Tuning a minibinder against a fungal lipase

The starting design is a helical minibinder of 93 residues, set against a triacylglycerol lipase from the Sordariaceae.

Starting binder: MSEFEKELKELALKKFKRIKEKHPKSSEETFFFVFETIVEPHLPNVGFSLDEVRRFLRIFKEAYEEVYGEEIDVDKYEDEVLEYFERIIKELR

Target: MPVIVDLDAEAAPKPRILVVSLEYQECYDESVNRFLTPMTELATVQRVKKAATLTRLLTNESSEPYSAIVLTDAALTLPENLPLWEHVLSYLRRTGATAVLTGQVACFVIPDDLDDFFRVSGLPEWKAGMYQRNIVVMNEQADGIRDATHFDIGDKNGLKAAYSVKSLCLSGVKSEHRWYVPDATQEDPNLNIAARLTRSPEGRDPERVRQQAAVAYGPVGEKGRIGWVGDINTEDPSVKVILALCGLDPAKAHVEPLKPRGLRFDAAQGRFVEIED

Predicted complex (target, then binder):
């Protein structure tokens, strides 16, 4: 009788990802779950909700290092928390991990706090930029993006070449660190009200628009990295980008299509729950 | 006022206060920046009615006026706000 041997029985260990939620808002947690759910399929995920626990986890040298640290809210951008952020930066420089700012960060961060956050990170030219809905286009020449995209023929579940997104962009990001850039040649028909009110002759300058980063990926010291995903809505293309910035293959993730559903607010839990339709 | 609406107002107050600390001058741009960043992220999962969006606009007007001590005329933008949210809701389907 022939014996069938499963040569894939020795799977590689899953990467470890630390998810930092120090000031999360429970009524927004469903949007964070949009990327956490597929992330847990591809990685060992640990979520921390307290500063003291974060500190202990970062100083525990007996465990395997995290490959990515995901900030889901704006807590570490607050001036009073910059010392804790410096602790994370030390970890990134030591281990080569990537920090990814996503989830609720763009919703709650104060632009001036974000500028200071990047200055402390060693990226003083990275600043809060344009806030508007744009069609954004992949910069295929950006550092790290080709390793993340698997530009193989027929890979339809990977990163999109272009998509519409409402984001807080960064300005001052070097071209090689901009993963996605607004397309200055296309106006998104769903321009948001805040953007309309701020449109000045300088804000319509195509060169200024091209220098914005809806998604950024840059260095922290010699081996660490920092990523920015400015999408305020955690839309489907951005979930794939978040996974890629964390070093995960977005083509292997199951991402549920983004569709408004009948949810209701449950006052006892302080969050939205499903209505059976 | 519902519990969710109370949470929205608390978030609006907090964000307006933080912005005012660095930029004490009021503006309509700041109002809509705060309104959109706090309200719109719920649309992918919830899908608010237009009546709910009208109430949120009033809640944010109240929060803004409490923080800045100045009135803001949101009524002139109401139709535009409702049209914008209606378009976004339809595009998410």
């Amino acid at each position: 009788m022939p014996v069938i041997v499963d040569l894939d029985a020795e799977a590689a260990p899953k990467p470890r990802i630390l998810v930092v939620s120090l000031e999360y808002q429970e009524c927004y947690d469903e949007s964070v779950n949009r990327f956490l759910t597929p992330m847990t399929e591809l990685a060992t995920v640990q979520r921390v909700k307290k500063a003291a626990t974060l500190t202990r986890l970062l100083t525990n040298e007996s465990s395997e290092p995290y490959s990515a640290i995901v900030l889901t809210d704006a807590a570490l951008t607050l001036p009073e928390n910059l010392p804790l952020w410096e602790h994370v930066l030390s970890y990134l420089r030591r281990t080569g991990a990537t920090a990814v700012l996503t989830g609720q960060v763009a919703c709650f961060v104060i632009p001036d706090d974000l500028d200071d956050f990047f200055r402390v990170s060693g990226l003083p030219e990275w600043k809060a930029g344009m806030y508007q809905r744009n069609i954004v286009v992949m910069n295929e020449q950006a550092d790290g993006i080709r390793d993340a995209t698997h530009f193989d023929i027929g890979d339809k579940n990977g990163l999109k070449a272009a998509y519409s997104v409402k984001s807080l962009c960064l300005s001052g990001v070097k071209s090689e660190h901009r993963w996605y850039v607004p397309d200055a040649t296309q106006e998104d028909p769903n321009l948001n009200i805040a953007a309309r009110l701020t449109r000045s002759p300088e804000g319509r300058d195509p060169e200024r628009v091209r220098q914005q980063a809806a998604v950024a990926y840059g260095p922290v010291g010699e081996k660490g990295r920092i990523g920015w995903v400015g999408d305020i809505n955690t839309e489907d293309p951005s979930v794939k980008v978040i996974l890629a910035l964390c070093g995960l293959d977005p083509a292997k993730a199951h991402v549920e299509p983004l569709k408004p559903r009948g949810l209701r607010f449950d006052a006892a839990q302080g969050r939205f729950v499903e209505i059976e339709d | 006022m519902s519990e969710f609406e109370k949470e929205l107002k608390e978030l609006a107050l907090k964000k307006f206060k933080r912005i005012k600390e660095k930029h004490p001058k009021s503006s309509e741009e700041t109002f809509f920046f705060v309104f959109e960043t706090i309200v719109e992220p719920h649309l992918p999962n919830v899908g608010f009615s237009l009546d709910e969006v009208r109430r949120f606009l009033r809640i944010f007007k109240e929060a803004y006026e409490e923080v800045y001590g100045e009135e803001i005329d949101v009524d002139k933008y109401e139709d535009e706000v409702l049209e914008y949210f209606e378009r976004i809701i339809k595009e998410l389907r």

The binder's first helix lies along a target loop that includes Phe108 and Ile110. Its second runs across the middle of the site, from the target's Leu197 past Tyr131 and Lys166 to Tyr28, and its fourth sits beside the target's Asn190 and Ile193. All structures and binding outcomes here come from computed models of the complex, not from measurements. Each step is compared with the baseline, the best design so far.

1. Bottom line on E36N: poorer predicted binding. The binder's Glu36, in helix 2, forms a salt bridge with the target's Lys166 and hydrogen bonds to Tyr131, Asn192 and the backbone of Ile193 and Ala194. Asparagine only rests against Ala194, probably because it lacks the reach and charge to hold that network.

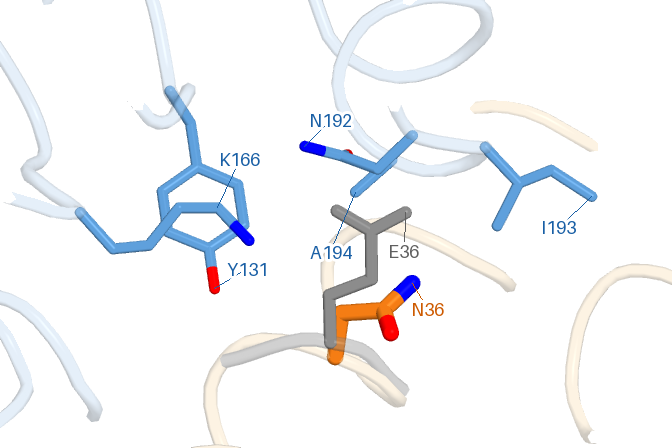
E36N near the target's Tyr131, Lys166 and Asn192, with the old side chain gray, the new one orange and target residues blue. Here and below, any dashes link polar atoms that lie close in one sampled model; the discussion ignores those that don't recur across predictions.

2. If E28Q is introduced, binding is expected to stay about the same. The binder's Glu28, in helix 2, only grazes the target's Leu197, and glutamine makes no lasting contact, so there seems little to gain or lose.

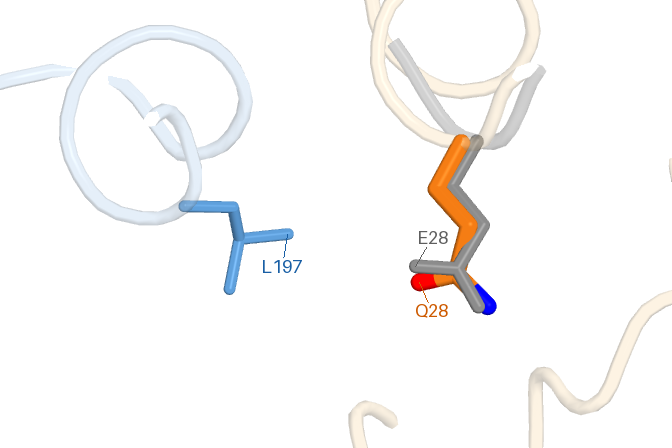
E28Q beside the target's Leu197.

3. The I19K variant is predicted to bind more weakly than the baseline. Both side chains at this helix 1 position lie against the target's Ile110, so the contacts alone don't explain the drop. A charged lysine may be a poorer partner for that hydrophobic surface.

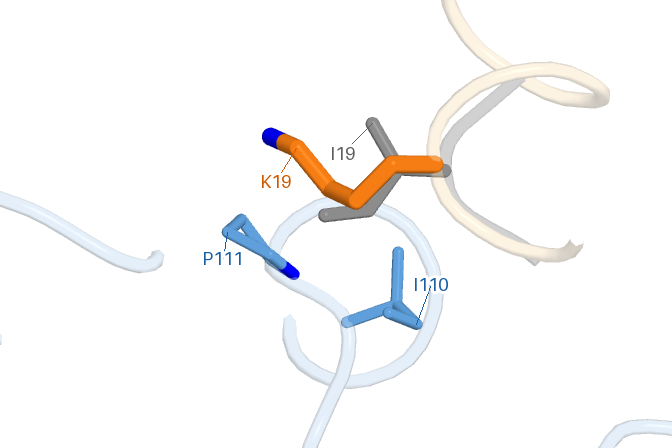
I19K with the target's Ile110 and Pro111.

4. Predicted affinity for P41K falls sharply. The binder's Pro41, in helix 2, nestles among the target's Tyr28, Cys107 and Ile232. Lysine keeps those neighbors and adds hydrogen bonds to Thr234 and the backbone of Gly103 and Ile232, but the binder's Glu36 and Arg87 lose hydrogen bonds elsewhere. A long, charged chain probably fits this mostly nonpolar spot badly.

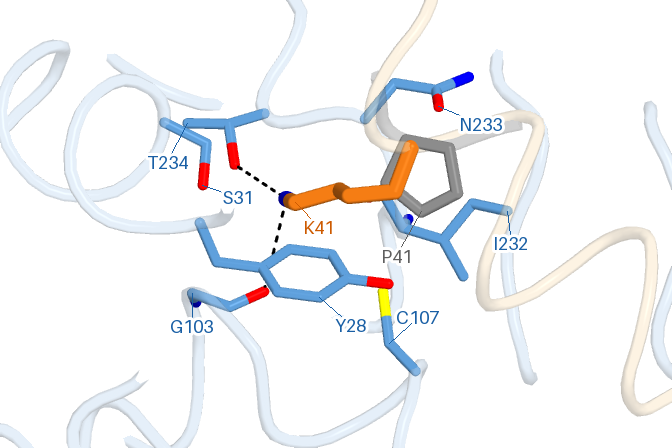
P41K among the target's Tyr28, Gly103, Cys107, Ile232 and Thr234.

5. Bottom line on E80D: essentially no change in predicted binding. In helix 4, the binder's Glu80 leans on the target's Ile193 and forms a salt bridge with Arg196. The shorter aspartate gives up both, leaving a hydrogen bond from its backbone to Arg196. That salt bridge apparently contributes little.

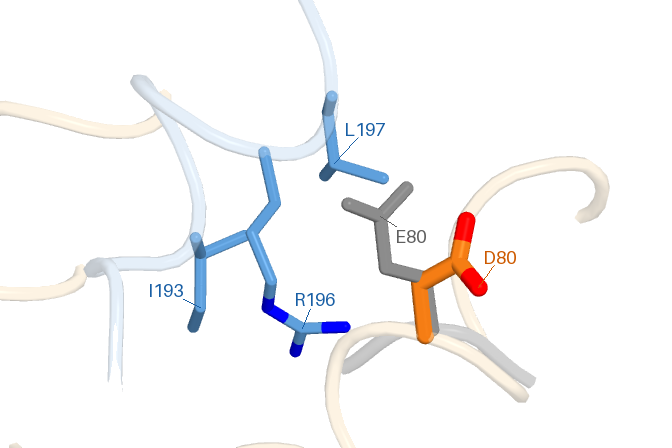
E80D with the target's Ile193, Arg196 and Leu197.

6. If F33I, P41F, H42I and R87L go in together, predicted binding weakens greatly. In helix 2, Ile33 trades the target's Pro111 and Tyr131 for Ala194, bulky Phe41 loses Ile232 while reaching Gln104 and Phe108, and Ile42 cannot make histidine's hydrogen bond to Tyr28. In helix 4, Leu87 drops the bond to the target's Asn190. No single mutation can be blamed.

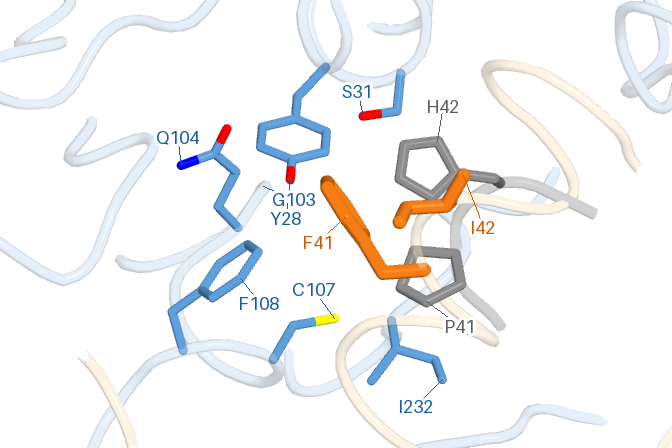
P41F and H42I near the target's Tyr28, Gln104, Cys107 and Phe108.

7. The K15Q variant is predicted to bind more strongly than the baseline. The binder's Lys15, in helix 1, touches the target's Ile110 and hydrogen bonds to the backbone of Cys107. Glutamine instead lies against Phe108 and bonds to its backbone, while the binder's Arg18 and Lys22 find new salt bridges with the target's Glu23 and Asp113, respectively. A neutral amide may suit this hydrophobic loop better than a charge. K15Q joins the baseline.

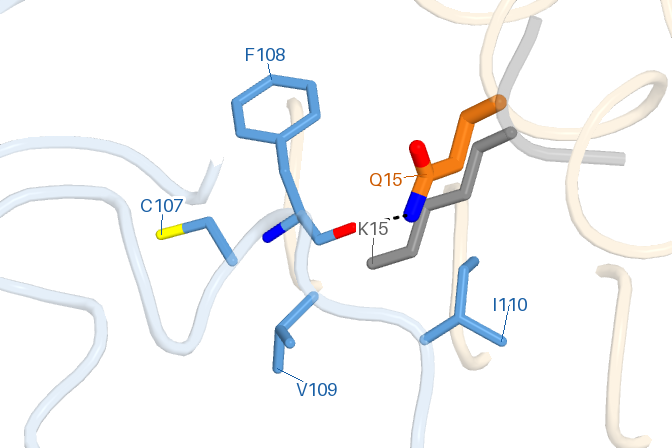
K15Q along the target's Cys107, Phe108, Val109 and Ile110.

8. Predicted affinity for R93Q stays about level. The binder's last residue goes from brushing the target's Lys259 to resting on Arg271 and Phe272. Contacts made by a presumably mobile chain end seem to count for little, and the mutation is not kept.

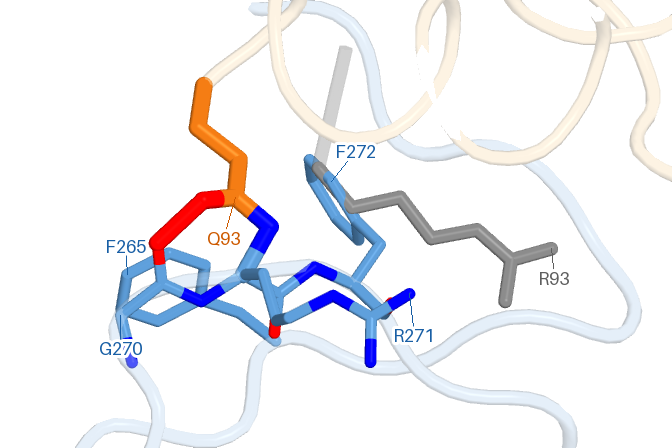
R93Q near the target's Arg271 and Phe272, with the old binder laid onto the new pose.

9. Bottom line on E36M, P41A, Y77A and E91R: much poorer predicted binding. The binder shifts on the target. Met36 cannot reproduce glutamate's polar network, and Ala41 loses the target's Ile232. In helix 4, Ala77 and Arg91 let go of the target's Leu197 and Asn190. The loss at position 36 echoes the first step, though these effects cannot be separated.

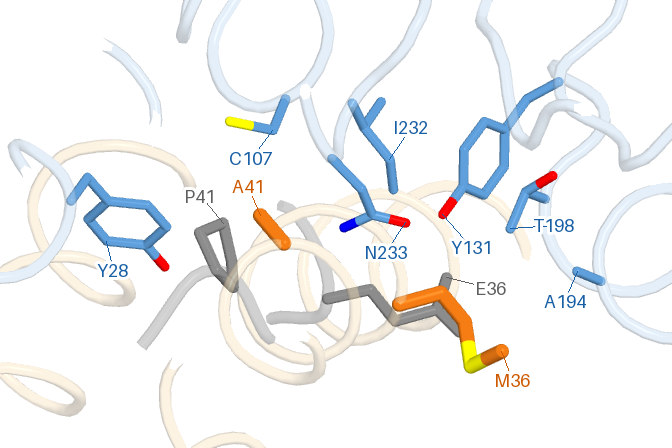
E36M and P41A with the target's Tyr28, Cys107, Tyr131 and Ala194.

10. If P41A is introduced alone, binding is expected to weaken greatly. The baseline's proline touches the target's Tyr28 and Ile232, and its backbone bonds to Ser31. Alanine meets only Cys107, and the binder's neighboring Glu40 loses its hydrogen bond to the target's Asn233. Since small and large replacements both fare badly, proline's ring probably supplies a particular fit and helix shape.

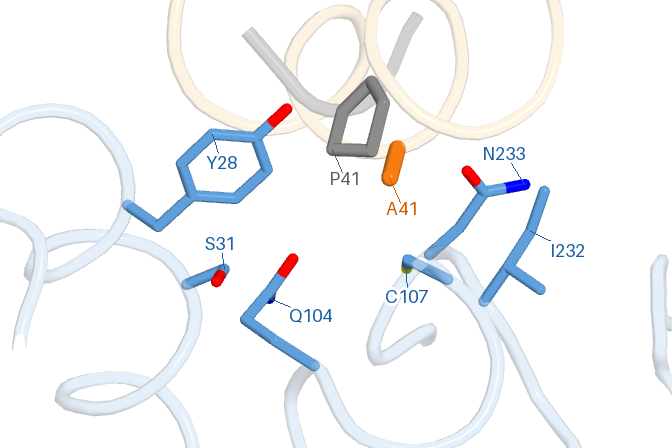
P41A among the target's Tyr28, Ser31, Cys107 and Ile232.

11. The variant with E7D, P44R, R87I and E91P is expected to bind on par with the baseline. In helix 1, Asp7 loses a faint touch on the target's Cys27. In helix 2, Arg44 swaps packing on the target's Leu258 for a salt bridge with Glu235, but sits near the like-charged Arg133. Ile87 and Pro91 both give up hydrogen bonds to the target's Asn190. These positions look tolerant, although gains and losses could be cancelling.

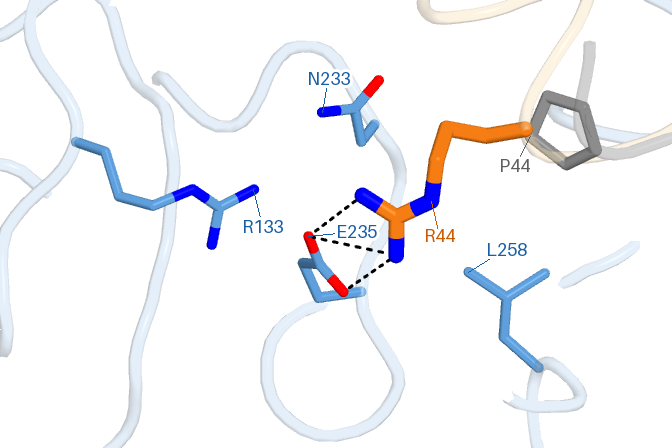
P44R near the target's Arg133, Glu235 and Leu258.

12. Predicted affinity drops steeply with F4L, F33Q, E36A and P41D. The binder again changes position. Leu4, in helix 1, hardly reaches the target's Cys27, and Gln33 leaves Tyr131 for Ala194. Ala36 loses the polar network, while Asp41 puts a charge between the target's Tyr28 and Ile232. Given the earlier single mutations, positions 36 and 41 are the likeliest causes.

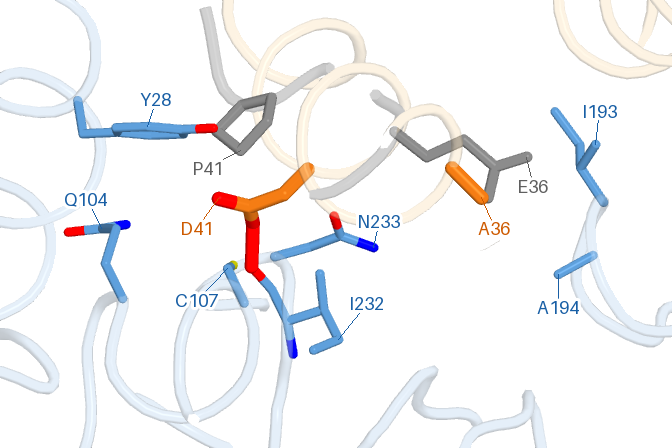
E36A and P41D with the target's Tyr28, Cys107, Ala194 and Ile232.

13. Bottom line on Q15Y, E29M, H42V and E91D: poorer predicted binding. Tyr15 spreads across the target's Cys107, Phe108 and Ile110 with new backbone hydrogen bonds, but the binder's Leu11 loses Phe108. In helix 2, Met29 keeps the target's Thr198 but not Leu197, and Val42 retains packing on Cys27 and Tyr28 without histidine's hydrogen bonds. Asp91 still bonds to the target's Asn190. Which change costs most is unclear.

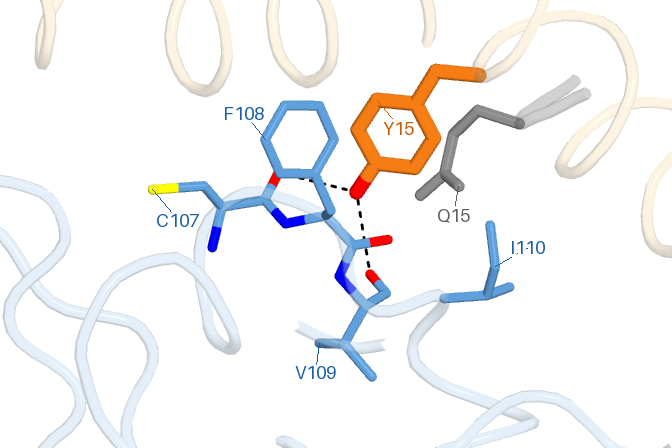
Q15Y along the target's Cys107, Phe108, Val109 and Ile110.

14. If L11F, K22Y, F32P and F33M are combined, binding is predicted to become far weaker. No reliable placement emerges, so the new contacts are unknown. In the baseline, Leu11 touches the target's Gln25 and Phe108, Lys22 pairs with Asp113, Phe32 covers Ile193, Ala194 and Leu197, and Phe33 meets Tyr131. Proline at 32 could both strip away hydrophobic cover and distort helix 2, but it is not tested alone.

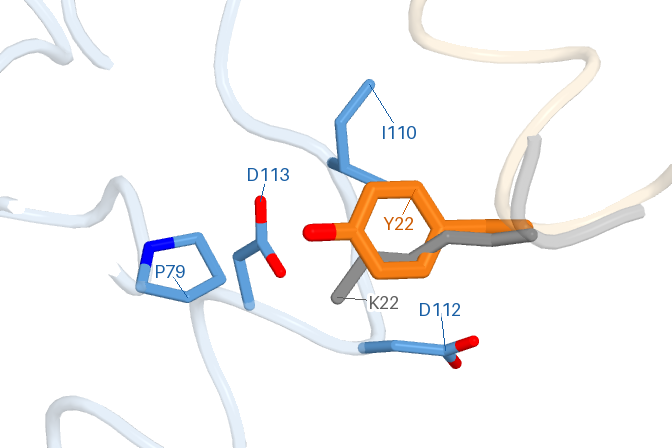
K22Y near the target's Ile110, Asp112 and Asp113, with the variant laid onto the earlier design's pose.

15. The variant with F4L, L11F, R87K and R93S is predicted to bind more weakly than the baseline. Phe11 adds the target's Cys27 and Tyr28 to leucine's partners, but Leu4 slips off Cys27. Lys87 loses the hydrogen bond to the target's Asn190, and Ser93 merely skims Phe272. Reduced packing at position 4 or crowding at 11 might be responsible, though neither is isolated.

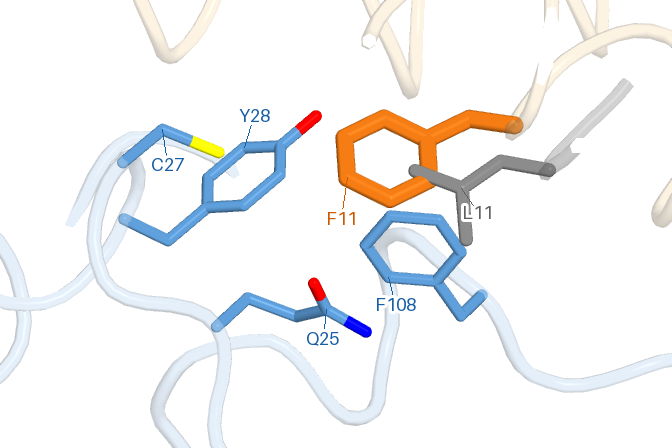
L11F among the target's Gln25, Cys27, Tyr28 and Phe108.

16. Predicted affinity rises with I19F, E29V, F33Y and T37S. Phe19 keeps the target's Ile110 and extends to Pro111. In helix 2, Val29 sits on the target's Leu197 and Thr198 without glutamate's charge, and Tyr33 stays against Tyr131. Ser37 trades threonine's hydrogen bond to the target's Cys107 backbone for one to Tyr131, which the binder's Glu36 releases. Better hydrophobic matching may help, but the credit belongs to the group, and all four are kept.

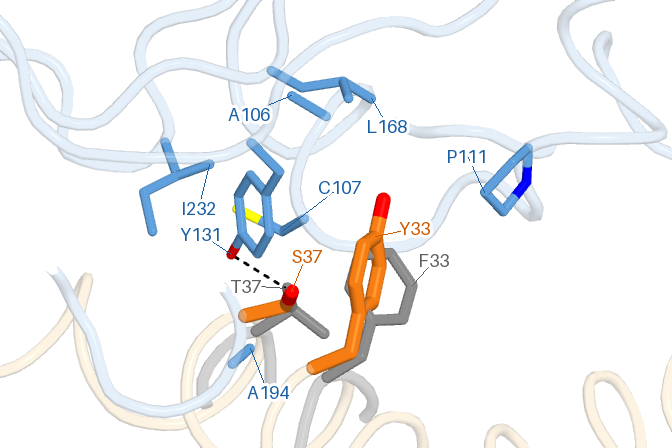
T37S and F33Y near the target's Cys107, Pro111 and Tyr131.

The best design carries K15Q, I19F, E29V, F33Y and T37S. It is predicted to bind far better than the starting design, with a confidently modelled interface.

Final binder: MSEFEKELKELALKQFKRFKEKHPKSSEVTFFYVFESIVEPHLPNVGFSLDEVRRFLRIFKEAYEEVYGEEIDVDKYEDEVLEYFERIIKELR

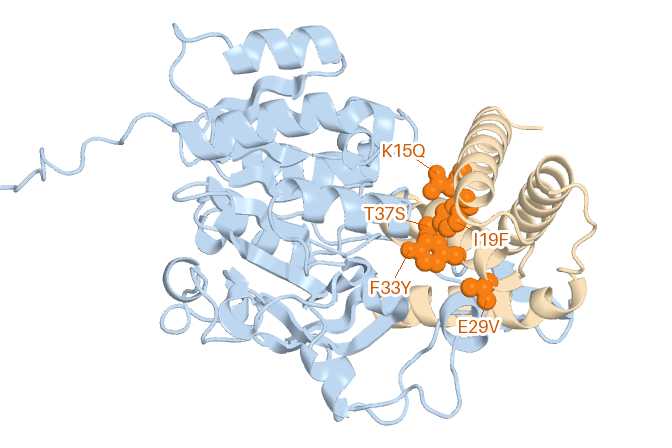
The final complex, with the target pale blue, the binder pale orange and side chains that differ from the start as orange spheres.

So what does this target want? The predictions favor a binder anchored by helix 2, with glutamate at 36 reaching the target's Lys166, Asn192 and nearby backbone, and proline at 41 against Tyr28 and Ile232. Along helix 1, they favor glutamine at 15 beside the target's Phe108 and a hydrophobic side chain at 19 on Ile110.

Evidence from combined mutations is less certain. It supports valine at 29, aromatic rings at 32 and 33, serine at 37 and histidine at 42, facing the target from Leu197 through Tyr131 to Tyr28. Binder positions 28, 80 and 93 tolerate the substitutions tried.

The models argue against replacing the binder's Pro41, removing the reach and charge of Glu36, or putting lysine at 19. Extra contacts are no guarantee of better predicted binding, especially when they come with losses elsewhere on the interface.